# Fitting a Minibinder to an Ariadne Domain-Containing Protein

Target, an Ariadne domain-containing protein from Mesangiospermae: MAKDHLDRYVFFYERFVGNQKSRLESDKGLQKTKSEDLAKLRVRYGSSEGELQVITDAWLQIIECRRVLKWSYVYGYYLPESERVKKELFGYLQGEDESGLERLHKCAEQELKSYLQENDATEGFDNFRLKLLGLTKSTQTYFENLVRALENGLSDVDSQ

Starting minibinder: MKKEEARKFMAKYAADFIRFEYRLSKLYRKLGDKDYKKYQEEIDKIDDIYEKRFKKAIGVLIK

Modelled complex:
Amino acid sequence: MAKDHLDRYVFFYERFVGNQKSRLESDKGLQKTKSEDLAKLRVRYGSSEGELQVITDAWLQIIECRRVLKWSYVYGYYLPESERVKKELFGYLQGEDESGLERLHKCAEQELKSYLQENDATEGFDNFRLKLLGLTKSTQTYFENLVRALENGLSDVDSQ
Amino acid sequence: MKKEEARKFMAKYAADFIRFEYRLSKLYRKLGDKDYKKYQEEIDKIDDIYEKRFKKAIGVLIK
Repeated sequence: MAKDHLDRYVFFYERFVGNQKSRLESDKGLQKTKSEDLAKLRVRYGSSEGELQVITDAWLQIIECRRVLKWSYVYGYYLPESERVKKELFGYLQGEDESGLERLHKCAEQELKSYLQENDATEGFDNFRLKLLGLTKSTQTYFENLVRALENGLSDVDSQ
Repeated sequence: MKKEEARKFMAKYAADFIRFEYRLSKLYRKLGDKDYKKYQEEIDKIDDIYEKRFKKAIGVLIK
């Protein structure tokens, strides 16, 4: 009884705070991208401002999605225990969103680093941009699905 | 109000807040970087207020 309440609180709190922290770090990533990285990438790869916008767009998508996830754990925490089917649908949608966002965030943060490092390897930057664009779009679709489901109160499971 | 009804209300409130933040951020992103940055700063202030409110509400429901 007391253990169950503590477990729910810890699950919520850790994920709420974790997404808030990750969002603040992503805002720093966006600012670094704007103030430093885009200029370096333009010089190194000869990319236009328009070609590099995908990097800025990825960070913006990450920031927006981290905020959604943060508050989605508040939604999950308050969803009544009696709503088992809605909880299962929500958990599925939230999990898809987490997986998609994790892949996007890793790409924007970790893979971008290799193209900022001083080395002779310049190949694959176009493929990286295409990957980042694809991850941004798929993550946007996943989060659109979650937000739309929440707007409808998960009513898809109320149908007879 | 019963505890379960209060939880349902708080869940709906969280969902409405998610919708508001997400839909408006997309709108402001289309309007340009200057407007988007101002929006982000304002929503961060609102997030802080709501975080404090929800932390207090969760503490009450745990007891």

The site is mostly helical. The target's Val68, Trp71, Val74, Tyr75, Tyr78 and Leu150 form a nonpolar surface, bordered by its basic Arg67 and Lys70 and its acidic Glu64, Glu144 and Glu151. The binder lays two helices across this site.

All structures and binding effects here are computed rather than measured. Each variant is made from, and compared with, the current lead, meaning the best design so far. Residues belong to the binder unless identified as the target's.

## The surface around target Trp71

Q: Do Lys8 to His and Ile18 to Arg together do anything to predicted binding?

A: Yes, they weaken it greatly. Ile18, on the first helix, nestles among target Val68, Trp71, Ser72 and Leu150, whereas Arg only grazes target Val68 and Val147. His8 also loses the contact Lys makes with target Pro80. A charged side chain probably suits the nonpolar patch poorly, though either substitution could contribute. The starting design remains the current lead.

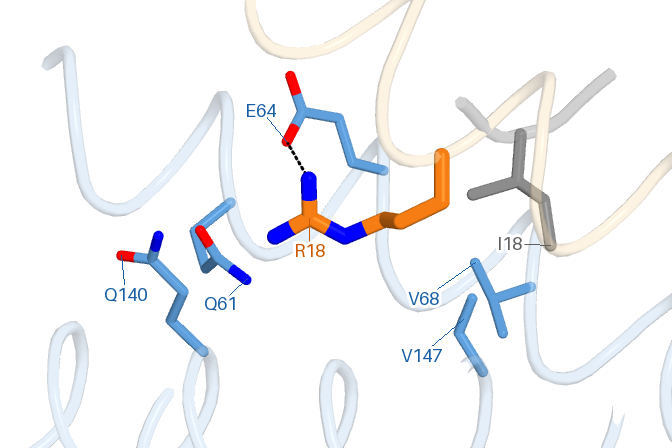
Ile18 to Arg near target Val68 and Val147, with the old binder overlaid on the new pose, the old side chain gray, the new one orange and target residues blue. Throughout, dashed lines are the polar contacts of just the one model drawn; the description keeps to bonds found in a majority of the models.

Q: What is the verdict on Met10 to Ala, Ile18 to Leu and Glu51 to Gln: tighter, looser or the same?

A: Looser, by prediction, so none is kept. Ala10 still touches target Tyr78, Leu18 keeps the neighbors of Ile, and Gln51 stays against target Phe16 while adding a hydrogen bond to target Lys70. These contacts do not explain the decline, although elsewhere Glu4 leaves target Pro80 and Arg7 loses its hydrogen bond to the backbone of target Tyr77.

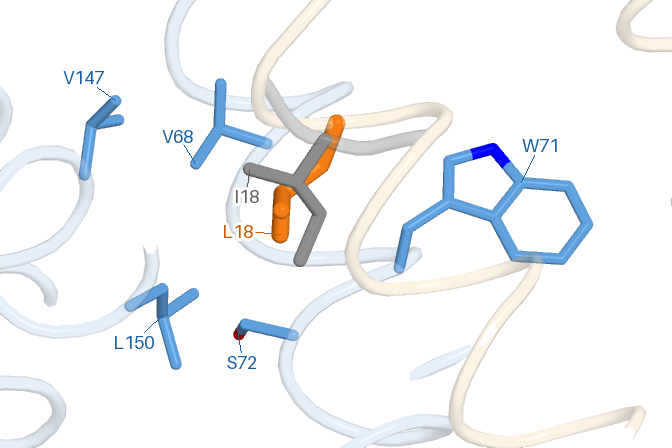
Ile18 to Leu among target Val68, Trp71, Ser72 and Leu150.

Q: Does Phe17 to Tyr hurt predicted binding?

A: No, it helps, and this variant becomes the current lead. Either ring rests on target Trp71, and the added hydroxyl shows no hydrogen bond to the target. Glu21 gains a salt bridge with target Arg67 while Tyr22 loses a hydrogen bond to target Gln61, so the benefit may be indirect.

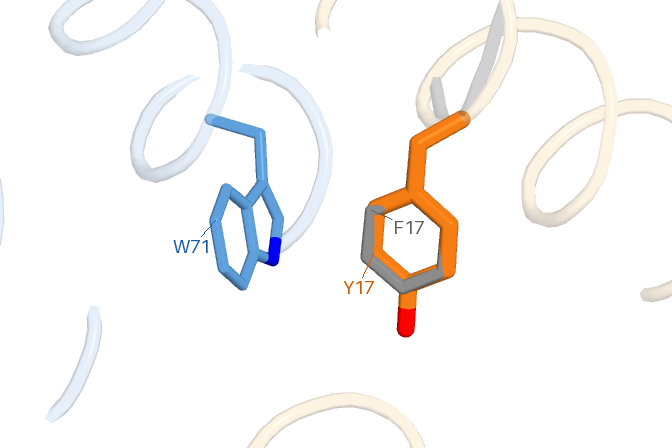
Phe17 to Tyr beside target Trp71.

Q: Does Asp47 to Val affect modelled binding at all?

A: Yes, it weakens it severely and is dropped. From the second helix, Asp47 forms salt bridges with target Arg67 and Lys70, and both touches and hydrogen-bonds to target Trp71. Valine's side chain cannot make those polar interactions, which is the likely cause, but the variant cannot be placed reliably enough to read its contacts.

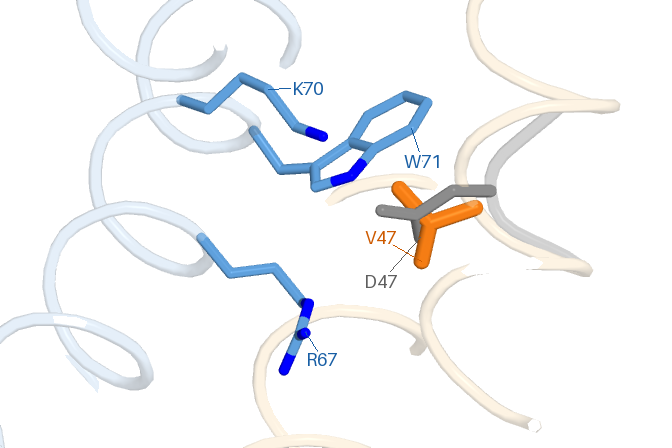
Asp47 to Val with target Arg67, Lys70 and Trp71.

Q: Is binding expected to be tighter, looser or the same with Arg7 to Met, Ile18 to Gly and Tyr36 to Lys?

A: Much looser in the prediction, and the current lead stands. Met7 loses the hydrogen bond to the backbone of target Tyr77, Gly18 has no side chain to fill the patch by target Trp71, and Lys36 gives up a hydrogen bond to target Glu64. The whole binder shifts. Glycine also tends to destabilize helices, but no single substitution can be blamed.

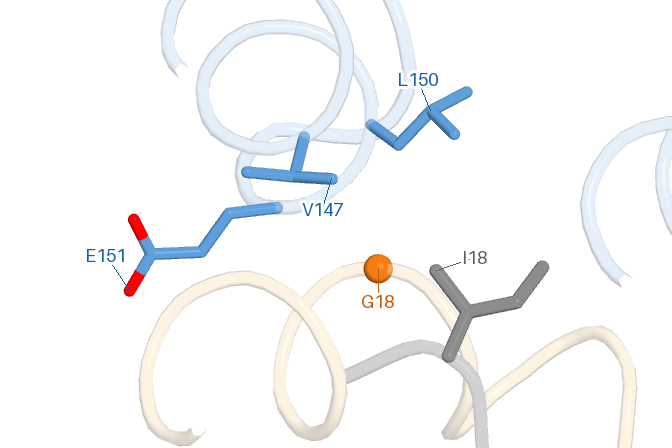
Ile18 to Gly near target Val147, Leu150 and Glu151, with the old binder overlaid on the new pose.

## The edges of the site

Q: Do Gln40 to Arg and Ile58 to Glu hurt computed binding?

A: Yes, they do, and the variant is set aside. Arg40 trades a hydrogen bond to target Arg67 for a salt bridge with target Asp27, which now also lies near the binder's like-charged Asp44. Glu58 exchanges packing against target Tyr9, Phe12, Tyr77 and Tyr78 for a hydrogen bond to that last tyrosine. Either exchange could be the costly one.

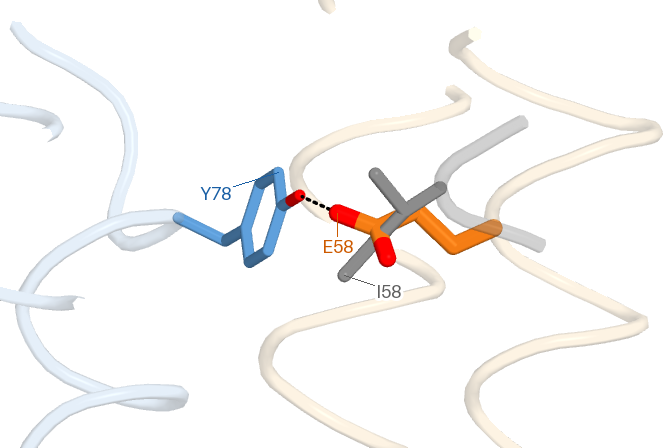
Ile58 to Glu beside target Tyr78, with the old binder overlaid on the new pose.

Q: Does Arg7 to Gln do anything to predicted binding?

A: Not really, it is about neutral, and Arg7 stays. Arginine hydrogen-bonds to the backbone of target Tyr77 but sits near the positive target Arg8. Glutamine gives up both and leans on target Pro80, so the gains and losses may cancel.

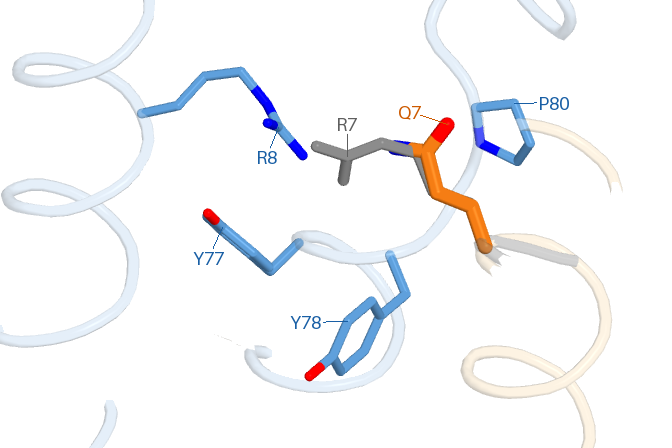
Arg7 to Gln near target Arg8, Tyr77 and Pro80.

Q: What is the verdict on Lys26 to Arg: tighter, looser or the same?

A: About the same, as modelled, so the current lead is unchanged. Lys26 only brushes target Gln140. Arginine hydrogen-bonds to target Gln61 and Gln140 and forms a salt bridge with target Glu64, but Tyr36 loses its hydrogen bond to that glutamate, perhaps offsetting the gain.

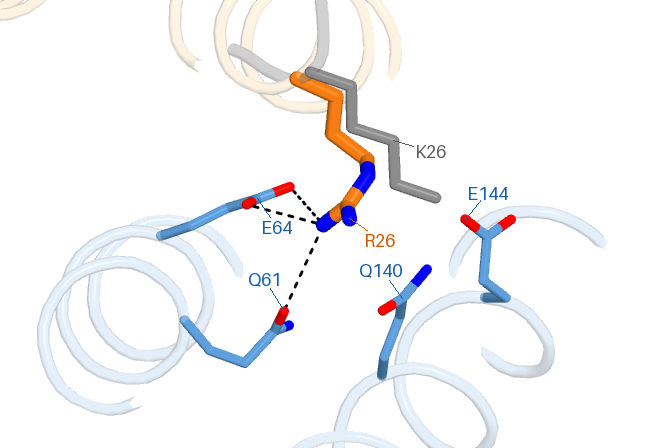
Lys26 to Arg near target Gln61, Glu64 and Gln140.

Q: Do Lys8 to Arg, Arg19 to Val and Lys26 to Arg hurt predicted binding?

A: No, they help, and all three enter the current lead. The binder's Arg8 keeps the contacts with target Pro80 and Glu83, Val19 still touches target Glu151, and Arg26 again engages target Gln61, Glu64 and Gln140. Tyr22 gains a hydrogen bond to target Glu144 as the binder's Arg23 loses its salt bridge there. Since Arg26 alone is about neutral, the benefit probably involves the other substitutions or the combination.

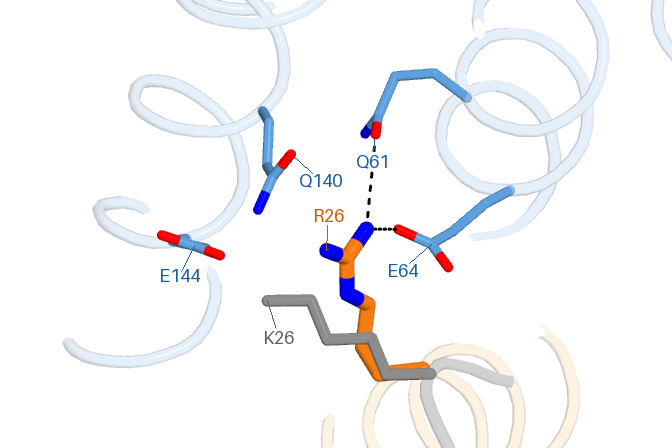
Lys26 to Arg with target Gln61, Glu64, Gln140 and Glu144.

## The charged band around target Glu64 and Arg67

Q: Do Val19 to Met and Tyr22 to Trp change modelled binding at all?

A: Yes, they weaken it, and neither is kept. Met19 adds contact with target Leu150. Trp22 leaves target Glu64 but reaches target Cys65, Gln140 and Phe143, still hydrogen-bonding to target Glu144. Meanwhile Ala15 loses target Leu150 and Ser25 loses its hydrogen bond to target Glu64, suggesting that the larger side chains gain contacts at their neighbors' expense.

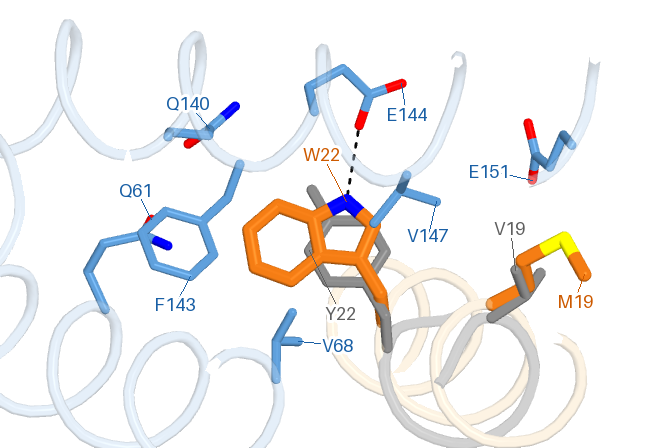
Tyr22 to Trp and Val19 to Met near target Val68, Phe143, Glu144 and Glu151.

Q: Tighter, looser or the same: how does Asp47 to Leu fare?

A: Far looser, by prediction, so Asp47 stays. Leucine finds no lasting contact to replace the salt bridges with target Arg67 and Lys70 or the hydrogen bond to target Trp71. Together with the valine result, this suggests that the position needs polar chemistry.

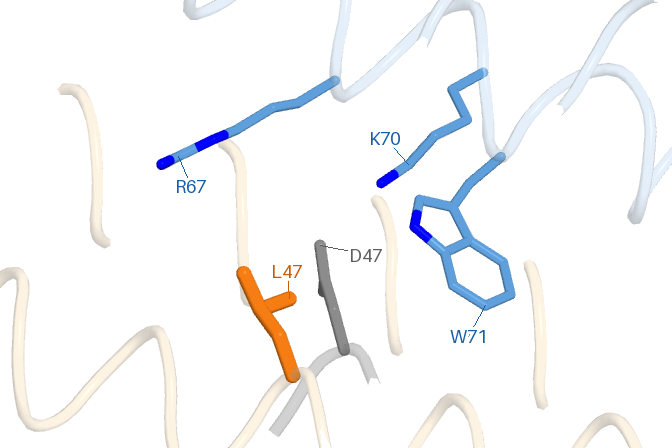
Asp47 to Leu with target Arg67, Lys70 and Trp71.

Q: Does Glu21 to Arg hurt computed binding?

A: Yes, it hurts, and Glu21 is retained. Both side chains lie against target Arg67, but the substitution turns a salt bridge into a meeting of positive charges. Repulsion is a likely cause, and Tyr22 also loses its hydrogen bond to target Glu144.

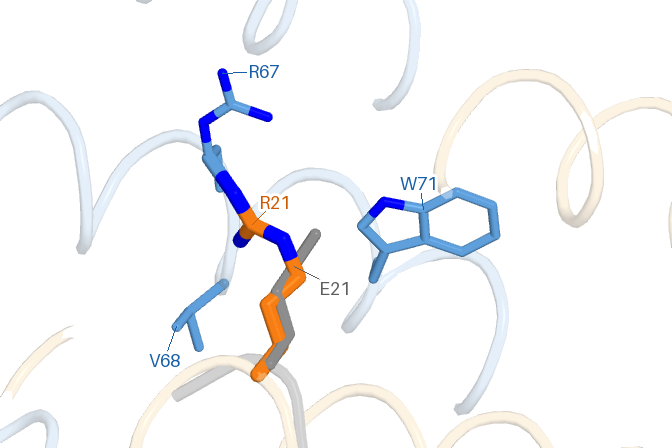
Glu21 to Arg near target Arg67, Val68 and Trp71.

Q: Do Tyr22 to Val and Arg29 to Phe do anything to predicted binding?

A: Yes, they weaken it, and both are dropped. Tyr22 spans target Glu64, Val68, Glu144 and Val147, while valine reaches only the last. Phe29 touches target Asp57 and Leu60 but lacks arginine's hydrogen bond to target Gln61 and salt bridge with target Glu64. Arg26 loses those same interactions, so both packing and the polar network appear to suffer.

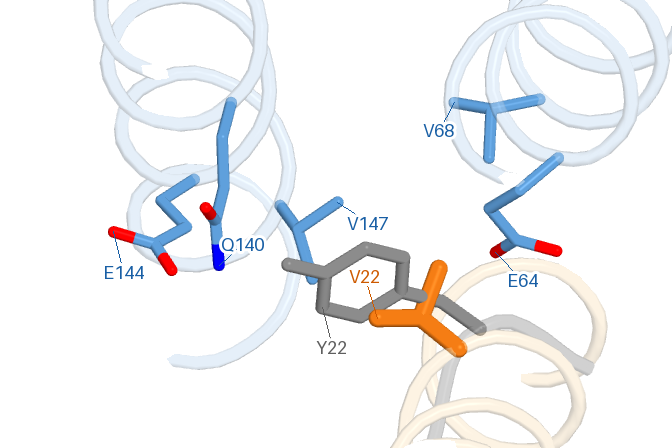
Tyr22 to Val among target Glu64, Val68, Glu144 and Val147.

Q: What is the verdict on Ile18 to Val, Arg26 to Glu and Ile58 to Val: tighter, looser or the same?

A: Looser in the model, and the current lead stands. Val18 still meets target Trp71 and Leu150, while Val58 no longer packs against target Phe12 or Tyr78. Glu26 loses arginine's bonds to target Gln61 and Glu64 and sits near the negative target Glu144. That mismatch plausibly contributes, but it is not isolated.

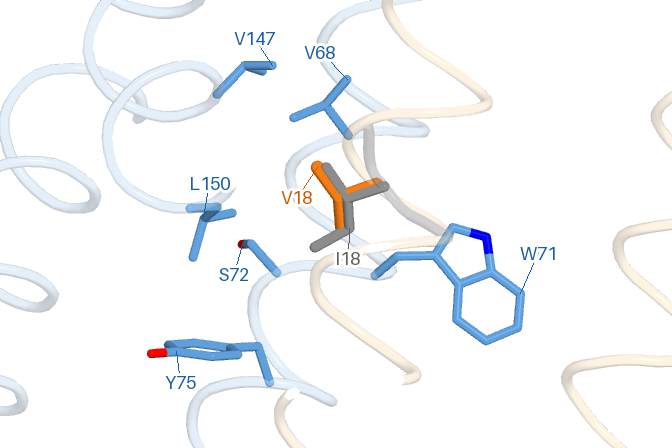
Ile18 to Val near target Val68, Trp71 and Leu150.

Q: Do Arg29 to Met, Gln40 to Asn and Asp47 to Asn hurt predicted binding?

A: Yes, they do, so none carries forward. Met29 touches target Leu60 and Glu64 without arginine's polar bonds. Asn47 hydrogen-bonds to target Lys70 and Trp71 but forms no salt bridge. Asn40 makes hydrogen bonds to target Asp27 and Arg67, which Gln40 only skims, yet these apparently cannot make up for the lost charge pairing.

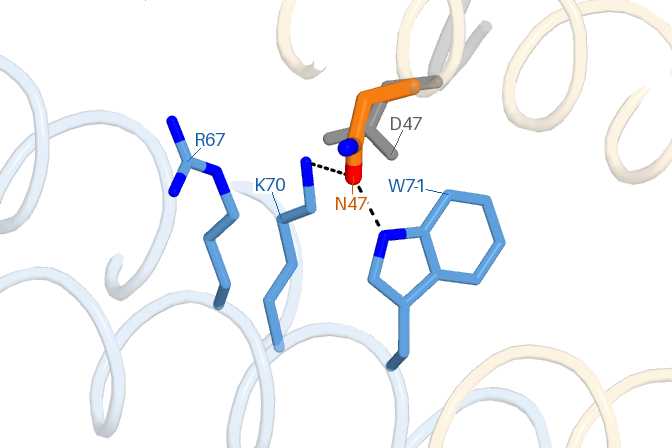
Asp47 to Asn with target Arg67, Lys70 and Trp71.

## The flanks at target Tyr78 and Leu60

Q: Do Met10 to Leu and Ile58 to Glu affect computed binding at all?

A: Yes, they strengthen it, and both join the current lead. Leu10 rests on target Tyr78 as methionine does. Glu58 gives up packing with target Tyr9, Phe12 and Tyr78 but hydrogen-bonds to target Tyr77 and Tyr78, and the binder's Arg23 regains its salt bridge with target Glu144. Glu58 also appears in the poorer variant with Arg40, so its value may depend on context, and neither substitution earns sole credit.

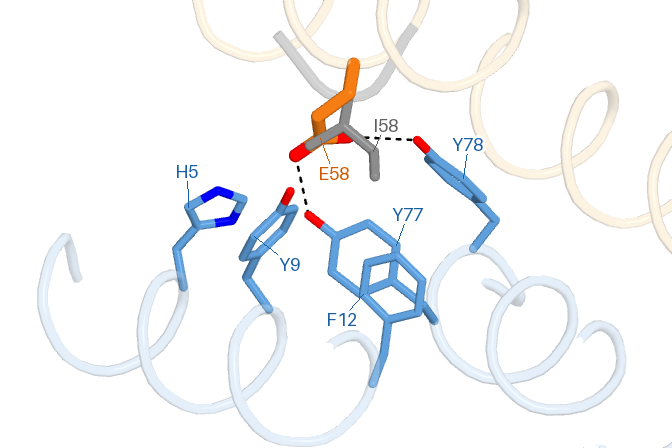
Ile58 to Glu near target Tyr9, Phe12, Tyr77 and Tyr78.

Q: Does Arg29 to Lys make predicted binding tighter, looser or the same?

A: About the same, and Arg29 stays. Lysine preserves the packing against target Leu60, the hydrogen bond to target Gln61 and the salt bridge with target Glu64. Either long, positive side chain seems to serve.

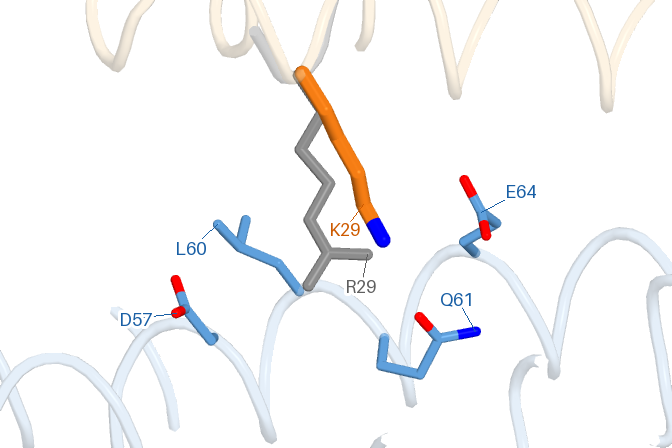
Arg29 to Lys near target Leu60, Gln61 and Glu64.

Q: Do Leu10 to Ala and Leu61 to Val hurt modelled binding?

A: Yes, they hurt it, and both leucines stay. Ala10 still touches target Tyr78, but Val61 no longer holds that contact. Glu51 and Phe54 also slip off target Trp71, and Glu51 loses its salt bridge with target Lys70. The shorter side chains may seat the second helix less well.

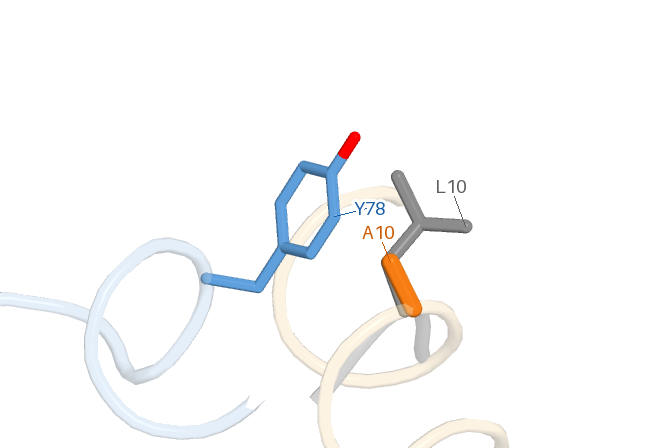
Leu10 to Ala beside target Tyr78.

## The whole interface

The best design carries Lys8 to Arg, Met10 to Leu, Phe17 to Tyr, Arg19 to Val, Lys26 to Arg and Ile58 to Glu. It is predicted to bind far better than the start, and its interface is modelled with confidence.

Final sequence: MKKEEARRFLAKYAADYIVFEYRLSRLYRKLGDKDYKKYQEEIDKIDDIYEKRFKKAEGVLIK

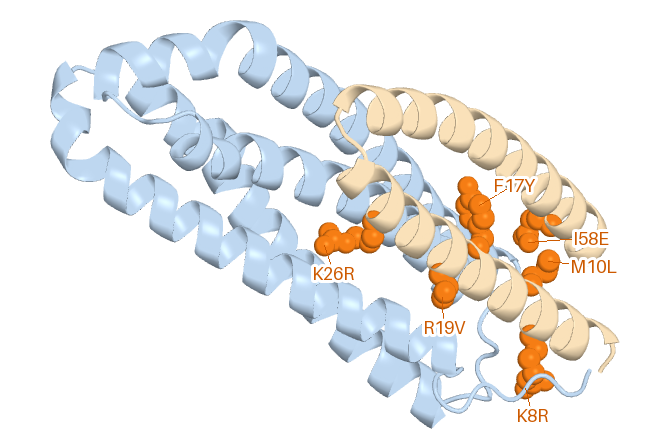
The final complex, with the target pale blue, the binder pale orange and the substituted side chains as orange spheres.

The predictions favor a nonpolar center flanked by complementary charges. The clearest evidence is for Asp47, facing target Arg67, Lys70 and Trp71, and for Glu rather than Arg at 21. Tyr is preferred to Phe at 17, and Arg or Lys serves at 29, opposite target Glu64.

Less directly, the combined substitutions favor Ile18 by target Trp71 and Leu150, Tyr22 by target Val68 and Val147, and leucines at 10 and 61 around target Tyr78. Arg8, Val19 and Arg26 are favored as a group, as is Glu58 with Leu10.

The predictions argue against nonpolar residues at 47 and a positive charge at 21, and more tentatively against Arg or Gly at 18, an acid at 26 and uncharged residues at 29. Extra contacts alone do not ensure tighter predicted binding, particularly when neighboring residues lose theirs.